Biochemist: A proline at the end of a valine-rich strand is the landmark of this site on the target, an N-acetyltransferase from Streptomycetaceae.

The target sequence: MRIEIRQVEAGDWLRMKELRLRALADPVSEVAFGELYEDAVGYPDDVWRDRVHRTRTGEVAATFVAVDADGTWVGMVTGVVEPVGEETLEVPQVHLVGMYVVPEFRGAGVAEPLVGAFLDWVWERPEDVQRVRLWVHGENRRAEGFYRRLGFVPDGGTMPFRSALAHRMLLARPARSARRNGHL

The starting minibinder, 63 residues long: MKLKLIKIGYMKIKNTDILLVGLIFQDEENPDNFYRGYLKYDRKEKKIVSSIFPFDLKEYLGN

Structure prediction before any mutation:
């Protein structure tokens, strides 16, 4: 099975709309997404074009998509740069949002390279981003397990999400130990 | 629409005089609605060099 990971481009707005609406219609949306299908299905096309436009430059946001050999979009993830967040901001960070893999490809090794491409984009940023944050619904054990395997750690932060709590998880910028002894 | 600026922050872009400034607004008529904006500010030239306004924060809720 061959999967291509790439950043979404301006011409992709319709495919992004279609995959997002599919994600919001998926039963998992009750523990994955705050946006409602019944609201999003009624958005004019300019809303979807604007979402892609904001991500196409990669300056403040980026969306990555997983595409199968047939050209079908099977997963996506979005990063939003946060010079200021909903909580007290102590370090430069990126918010991971909109993570979705279609049911047919869950457990098929799509999610890891998708988040990997997203993380490469984060750590390469000129703002020297120090961490990634995300919210995971307290009943979404599959997502929590996945993010833990990638190194995300709960920090104790919570917020209301539908009739339960979402838990904040953080991934710090990887350290490099490539420093040399500077004096001989 | 009446928007109230409720939060502001910035990141330095390394090896430049540019700040990436982030803004969060609240809609005064619909207080549960929040919007995000960005601008790049050049500290040396003392001017805004680009801006993106506003983002509806609801499009990025959930994960």
């Amino acid at each position: 099975m061959r999967i291509e990971i790439r950043q979404v481009e301006a011409g992709d707005w319709l495919r992004m709309k279609e995959l997002r609406l599919r994600a919001l219609a998926d039963p998992v949306s009750e523990v994955a997404f705050g946006e409602l299908y019944e609201d999003a299905v009624g958005y004019p096309d300019d809303v979807w074009r604007d979402r892609v436009h904001r991500t196409r430059t990669g300056e403040v946001a980026a969306t990555f998509v997983a595409v199968d050999a047939d050209g079908t979009w099977v997963g996506m993830v979005t990063g939003v740069v946060e010079p200021v967040g909903e909580e007290t901001l102590e370090v430069p960070q990126v918010h991971l949002v909109g993570m979705y893999v279609v049911p047919e490809f869950r457990g098929a090794g799509v999610a890891e390279p998708l988040v990997g491409a997203f993380l490469d984009w984060v750590w390469e940023r000129p703002e020297d981003v120090q961490r990634v944050r995300l919210w995971v619904h307290g009943e979404n054990r599959r997502a929590e397990g996945f993010y833990r395997r990638l190194g995300f750690v709960p920090d104790g932060g919570t917020m209301p999400f539908r009739s339960a709590l979402a838990h904040r998880m953080l991934l710090a910028r990887p350290a490099r130990s490539a420093r040399r002894n500077g004096h001989l | 629409m009446k928007l109230k600026l409720i939060k502001i922050g910035y990141m330095k872009i390394k090896n430049t005089d540019i700040l990436l400034v982030g803004l969060i607004f609240q809609d005064e008529e619909n207080p549960d609605n929040f919007y995000r904006g960005y601008l790049k500010y050049d500290r040396k030239e003392k001017k805004i060099v680009s801006s993106i306004f506003p983002f509806d924060l609801k499009e990025y809720l959930g994960n």

Structural biologist: That is the target's Pro83, with the binder's strands lying against it. Nothing here comes from an assay; structures and binding effects alike are computed. Each mutant is built on the running best and compared with it.

Biochemist: The binder's Lys12, in its first strand, only grazes the target's Pro126 and Glu127. For p.Lys12Phe, keep or toss?

Structural biologist: Toss; predicted binding worsens. The ring stays just as peripheral, and although the binder's Leu20 picks up target Val60, the contacts don't explain the decline.

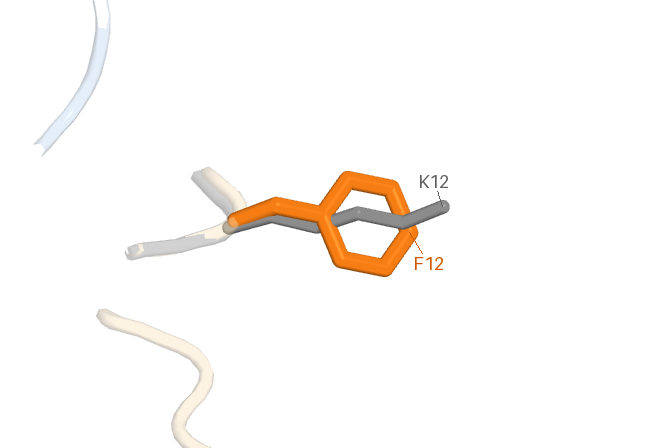
The binder's p.Lys12Phe, with the old side chain gray and the new one orange; target residues are blue in close-ups, but none is near enough here. Only one of the repeated predictions is pictured each time, with dashes for its possible hydrogen bonds; only those that persist from model to model count as bonds in the text.

Biochemist: Give me a call on p.Lys14Arg with p.Gly62Phe, both in binder loops. Lys14 rests on the target's Pro126 and shares a backbone hydrogen bond with it, while Gly62 just brushes the region around target Phe33 and Phe161.

Structural biologist: Keep both; modelled binding improves, making this the running best. Arg14 retains those contacts and adds a salt bridge to target Asp128. Phe62 settles against target Trp135, Met159 and Phe161. Charge pairing and hydrophobic burial could each help, but their shares can't be separated.

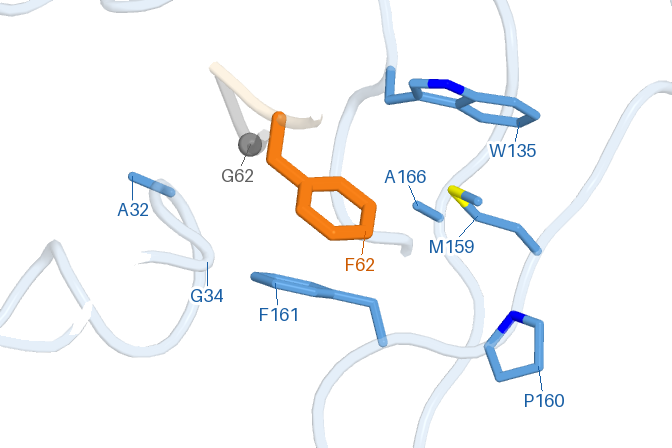
The binder's p.Gly62Phe, with target residues including Trp135, Met159 and Phe161.

Biochemist: What is the expected effect of p.Lys12Pro, back at the position skimming the target's Pro126 and Glu127?

Structural biologist: It is expected to diminish binding greatly. Pro12 is equally marginal, and the binder's Phe55 leaves target Val60. Proline lacks a backbone amide hydrogen, so it may disrupt the strand, though that wouldn't account for the phenylalanine result.

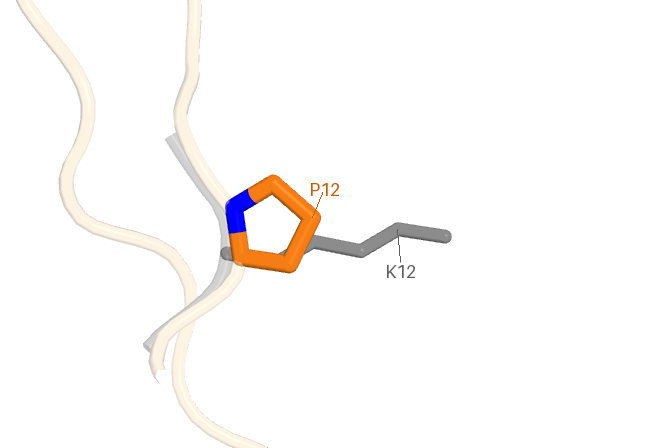
The binder's p.Lys12Pro, with no target residue close enough to show.

Biochemist: The binder's loop residue Asn30 has no lasting target contact. Is complex formation favoured or disfavoured by p.Asn30Lys?

Structural biologist: Neither; the prediction is about level, so the running best stands. Lysine finds no partner either, which probably explains it, although the binder's Leu57 now touches target Glu86.

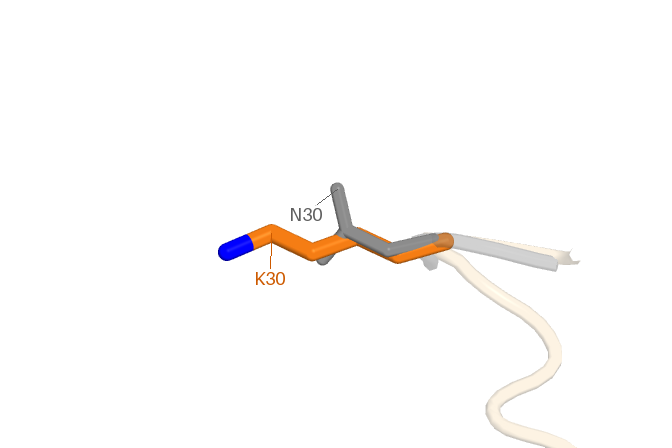
The binder's p.Asn30Lys, with no target residue in range.

Biochemist: Tyr60, in the binder's final loop, lies on the target's Thr78, Val80 and Val97. Keep or toss p.Tyr60Asp?

Structural biologist: Either; predicted binding hardly changes, and Tyr60 stays. Aspartate gives up that packing for a salt bridge to target Arg20, apparently an even trade.

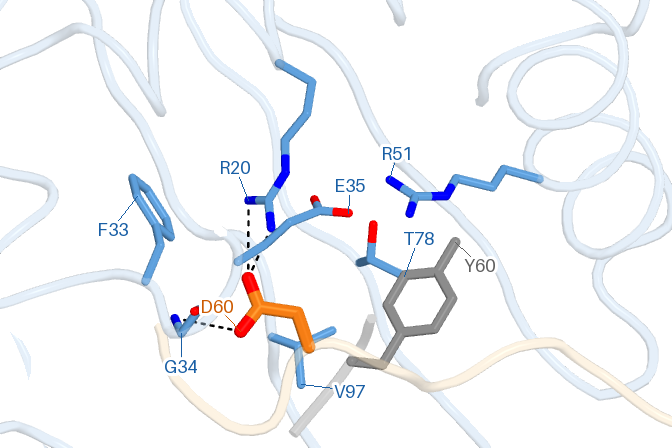
The binder's p.Tyr60Asp, with target residues including Arg20, Thr78 and Val97.

Biochemist: Tyr38, in the binder's third strand, covers target Val60, Val81 and Pro83 and hydrogen-bonds to the Val81 backbone. Your call on p.Tyr38Met?

Structural biologist: Cut; computed binding is much worse. Methionine still reaches Val60 and Pro83 but loses both contacts with Val81, which the binder's Leu20 now touches. The site seems to need a broad ring carrying a hydrogen-bond donor.

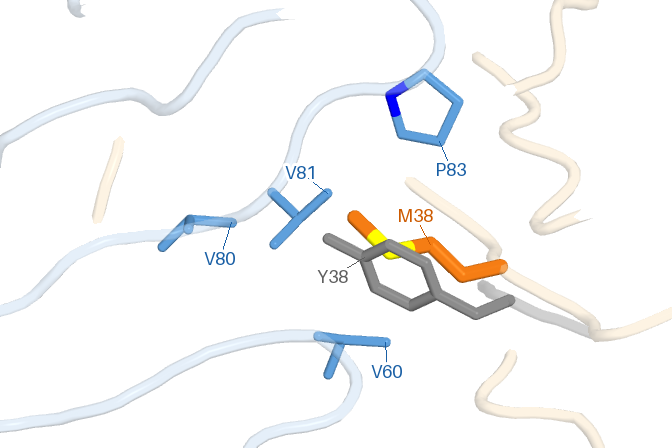
The binder's p.Tyr38Met, with the target's Val60, Val80, Val81 and Pro83.

Biochemist: What should I expect from p.Ile52Thr? The isoleucine sits in the binder's fourth strand, against target Val60.

Structural biologist: A large drop in predicted binding. The mutant can't be placed reliably on the target. A smaller, polar side chain may weaken that hydrophobic contact or the binder's own fold.

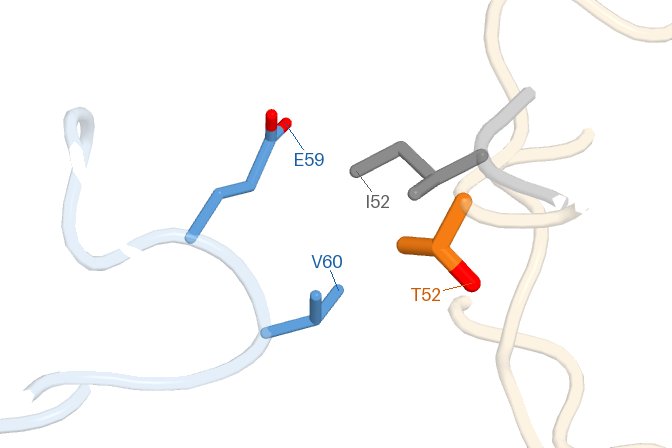
The binder's p.Ile52Thr, overlaid on the earlier pose, with the target's Glu59 and Val60.

Biochemist: The binder's Arg14 holds target Pro126 by packing and a backbone hydrogen bond, and pairs with Asp128. Does p.Arg14Pro favour the complex?

Structural biologist: It is strongly disfavoured in the model. All those contacts go, leaving proline against target Glu127. The likely cause is that proline has neither a positive charge nor an amide hydrogen to donate.

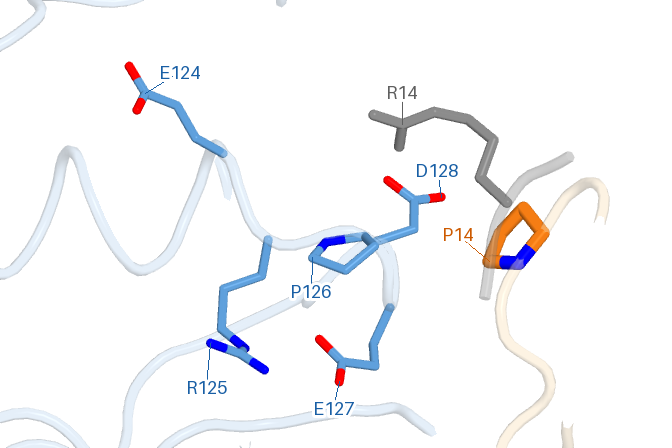
The binder's p.Arg14Pro, with the target's Glu124 through Asp128.

Biochemist: The binder's Phe53, in a loop, makes no consistent target contact. Keep or toss p.Phe53Lys?

Structural biologist: Keep; predicted binding improves, and this becomes the running best. Lysine has no steady contact either, and the binder's Phe55 slips off target Val60, so the interface offers no explanation.

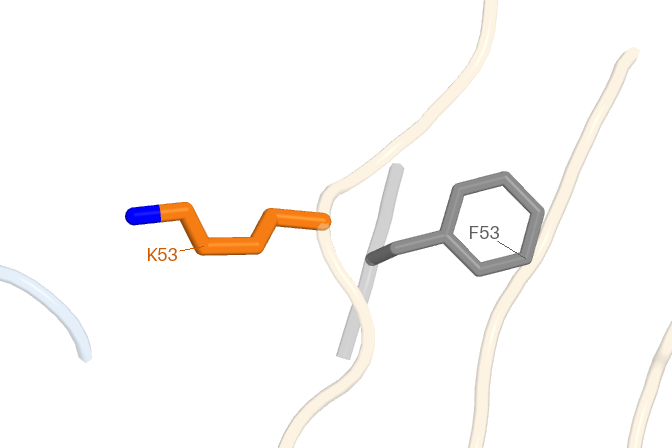
The binder's p.Phe53Lys, with no target residue near enough to draw.

Biochemist: In the same loop, the binder's Phe55 leans on target Arg54. Keep, cut or indifferent on p.Phe55Tyr?

Structural biologist: Keep; modelled binding improves, so it joins the running best. Tyrosine still leans on Arg54, and the new contacts are elsewhere. The binder's Phe62 gains packing and a backbone hydrogen bond with target Gly34, and its Asn63 bonds to the backbone of target Trp135. Perhaps the tail seats better, though the hydroxyl's role is unclear.

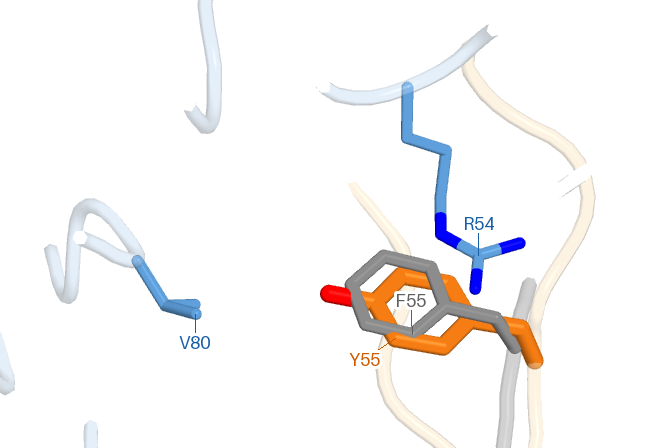
The binder's p.Phe55Tyr, with the target's Arg54 and Val80.

Biochemist: What is expected of p.Arg14Pro on this background? The arginine still engages target Pro126 and Asp128, and also lies near the like-charged Arg173.

Structural biologist: Binding is again expected to fall sharply. Proline touches target Glu127 and Asp128, without the hydrogen bond or salt bridge. Any relief from repulsion seems too small to compensate.

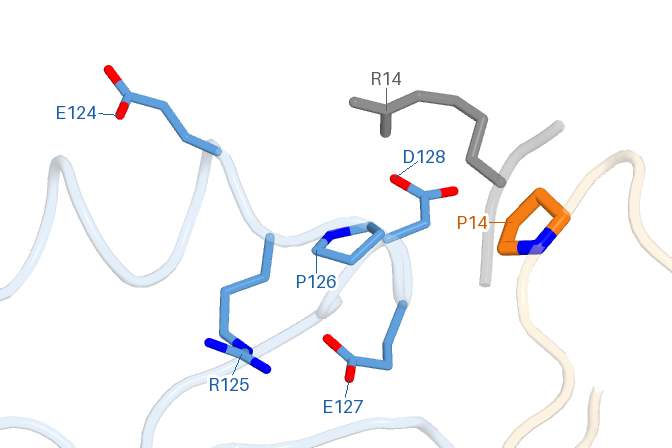
The binder's p.Arg14Pro, with target residues including Pro126, Glu127 and Asp128.

Biochemist: The binder's Tyr10, in the first strand, hardly reaches target Pro83. Its loop residue Glu59 packs against target Arg51 and pairs with both Arg51 and Arg54. Is the complex favoured by p.Tyr10Pro with p.Glu59Asp?

Structural biologist: Disfavoured, by prediction. Pro10 remains marginal. The shorter Asp59 keeps both salt bridges but loses the packing, and the binder's Phe62 lets go of target Ala32 and Phe33 and of its bond to Gly34. A strained strand or the shorter reach could be responsible.

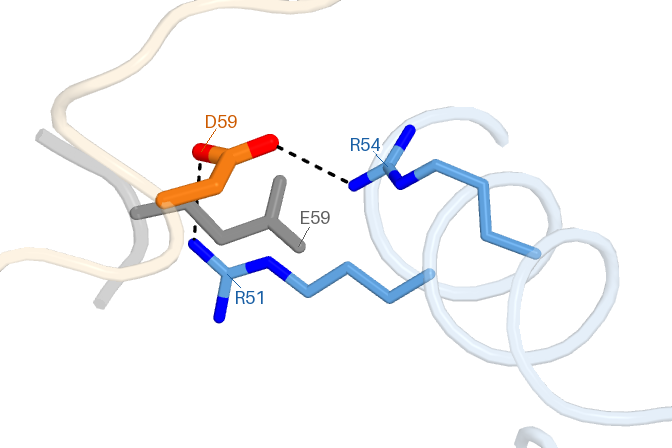
The binder's p.Glu59Asp, with the target's Arg51 and Arg54.

Biochemist: Gly9, also in the binder's first strand, skims target Pro83 and Val84. Keep or toss p.Gly9Tyr?

Structural biologist: Toss; predicted binding is far worse, with no dependable pose. There is probably no room for a ring where this strand passes the target.

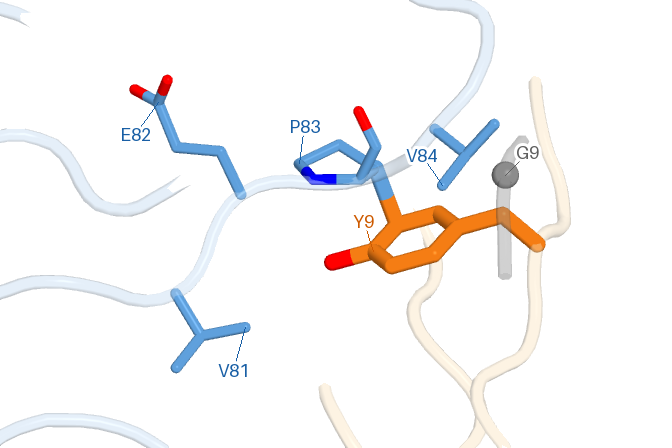
The binder's p.Gly9Tyr, with the target's Val81, Glu82, Pro83 and Val84.

Biochemist: Give me a call on p.Lys7Pro with p.Arg36Glu. In the binder's first strand, Lys7 lies on target Val84 and hydrogen-bonds to the Gly85 and Glu86 backbone. In its third, Arg36 pairs with target Glu82 and bonds to the Val84 backbone, close to Arg133.

Structural biologist: Cut; computed binding drops steeply, and the model finds no trustworthy arrangement. Proline can't donate those bonds, and glutamate would face Glu82 with a like charge. Either might be enough.

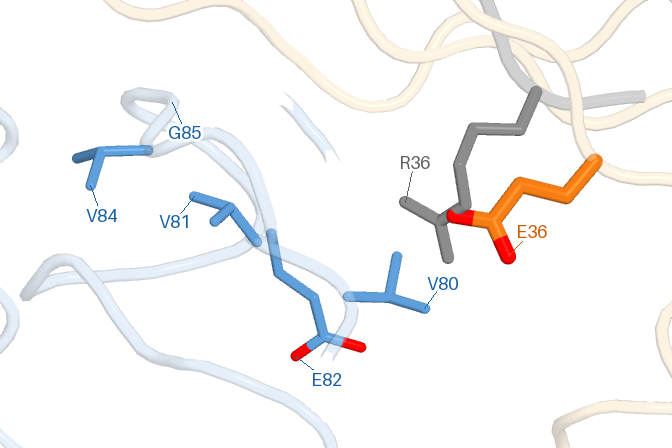
The binder's p.Arg36Glu, with target residues including Glu82 and Val84.

Biochemist: The binder's terminal Asn63 touches target Phe33, bonds to the backbone of Ala32 and Trp135, and uses its own backbone to bond to Arg20. The expected effect of p.Asn63Leu?

Structural biologist: It is expected to diminish binding. Leucine finds target Leu96, Met99, Leu134, Trp135 and Tyr147, plus a backbone bond with Phe33. But the asparagine's bonds disappear, as does the one from binder Phe62 to target Gly34. The polar anchoring appears to be worth more than the hydrophobic contact.

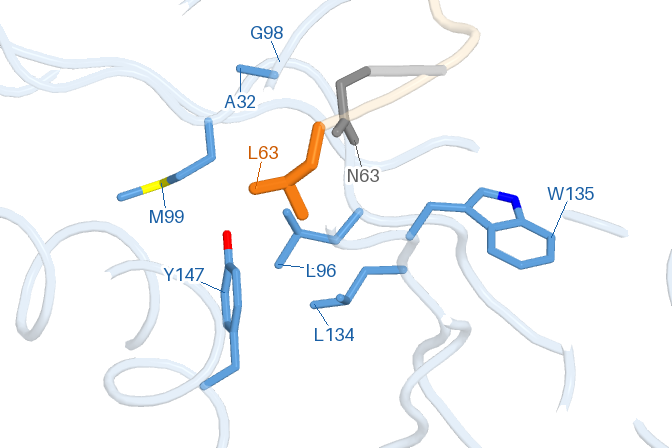
The binder's p.Asn63Leu, with target residues including Leu96, Met99, Trp135 and Tyr147.

Biochemist: The binder's Lys7 grips the target's Val84 to Glu86 loop, and its Glu59 bridges target Arg51 and Arg54. Is complex formation favoured by p.Lys7Phe with p.Glu59Lys?

Structural biologist: Heavily disfavoured in the prediction. Phe7 keeps only the Val84 packing, Lys59 has no steady partner, and the binder's Tyr60 leaves target Thr78 and Val97. Lost hydrogen bonds and a positive charge facing arginines may both contribute.

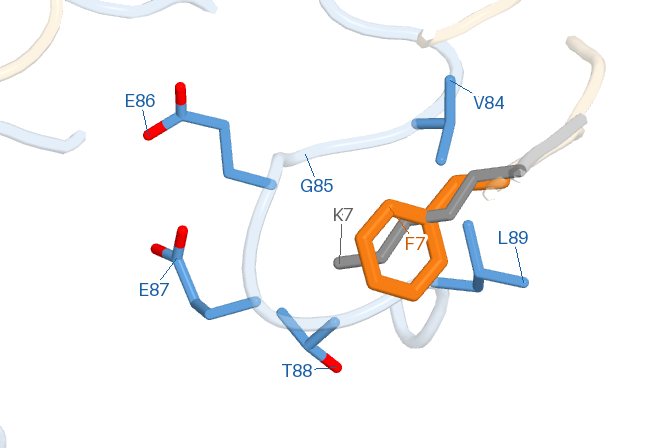
The binder's p.Lys7Phe, with target residues including Val84, Gly85 and Glu86.

Biochemist: And p.Lys7Tyr alone, replacing that binder lysine on target Val84, bonded to Gly85 and Glu86: keep or toss?

Structural biologist: Toss; modelled binding worsens. Tyrosine keeps the Val84 packing and Gly85 bond but misses Glu86. The binder's Tyr10 gains a backbone bond with Val84, while its Ile24 and Arg36 lose their hold on that residue. A flexible, positive side chain probably suits this acidic loop better.

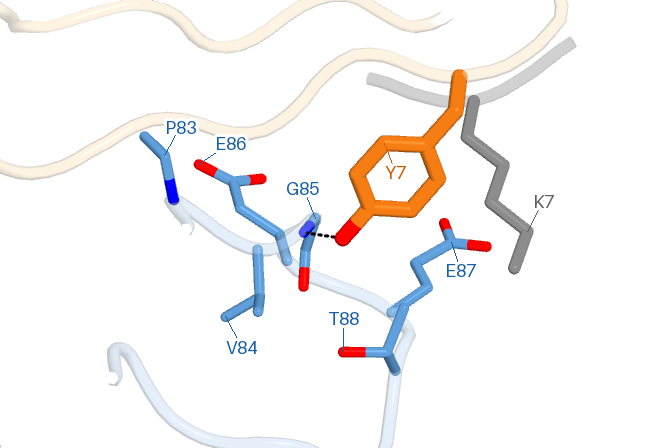
The binder's p.Lys7Tyr, with the target's Pro83 through Thr88.

Biochemist: In the binder's second strand, Leu20 sits against target Pro83 and Glu127, and Val21 just grazes Pro83. Your call on p.Leu20Phe with p.Val21Met?

Structural biologist: Cut; predicted binding is much poorer, and no convincing pose emerges. The larger side chains may crowd Pro83 or the binder's core, but neither can be singled out.

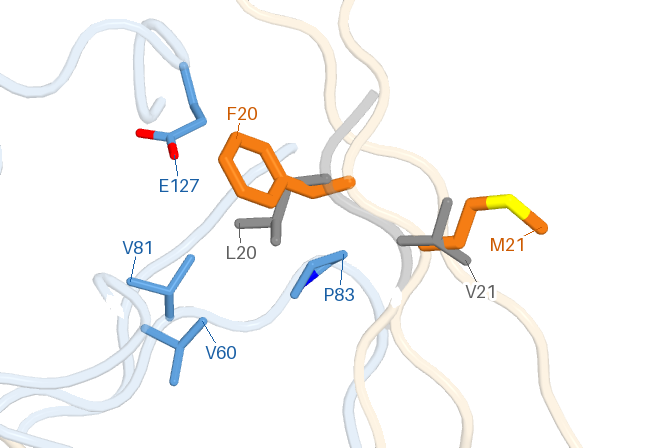
The binder's p.Leu20Phe and p.Val21Met, overlaid on the earlier pose, with the target's Val60, Val81, Pro83 and Glu127.

Biochemist: Which design comes out best overall?

Structural biologist: The one carrying p.Lys14Arg, p.Phe53Lys, p.Phe55Tyr and p.Gly62Phe. It is predicted to bind far better than the start, with a confidently modelled interface.

Its sequence: MKLKLIKIGYMKIRNTDILLVGLIFQDEENPDNFYRGYLKYDRKEKKIVSSIKPYDLKEYLFN

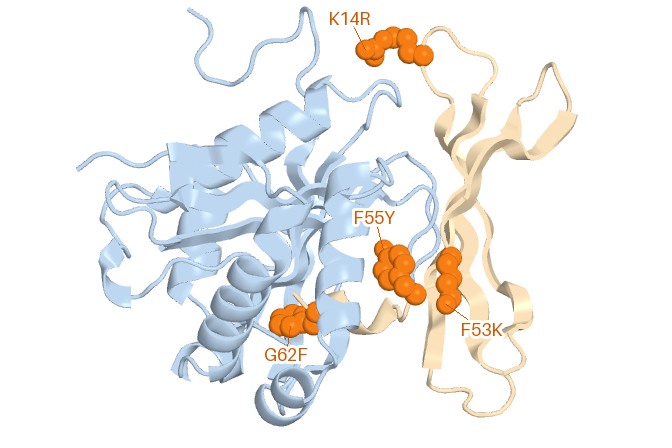
The final complex, with the target pale blue, the binder pale orange and the substituted side chains as orange spheres.

Biochemist: So what does this target want from a binder?

Structural biologist: The predictions favour a close fit around the target's Val60, Val81 and Pro83, with the binder supplying Tyr38 for its ring and hydroxyl, hydrophobic Met11, Leu20 and Ile52, and a tiny Gly9. They favour positive binder residues facing the target's acidic stretches: Lys7 by Glu86, Arg36 at Glu82 and Arg14 at Asp128. Opposite the target's Arg51 and Arg54, the preferred design offers acidic Glu59 and aromatic Tyr55. Its tail sets Phe62 against target Trp135, Met159 and Phe161, with polar Asn63 bonding to the target backbone.

Binder position 60 tolerates aspartate, and lysine is preferred to phenylalanine at 53 for no evident reason. The predictions argue against proline at 12 or 14, rings at 7, 9 or 12, and leucine at 63. Reversing the charge at 36 or 59 and enlarging 20 and 21 also look risky, though that evidence comes only from paired substitutions.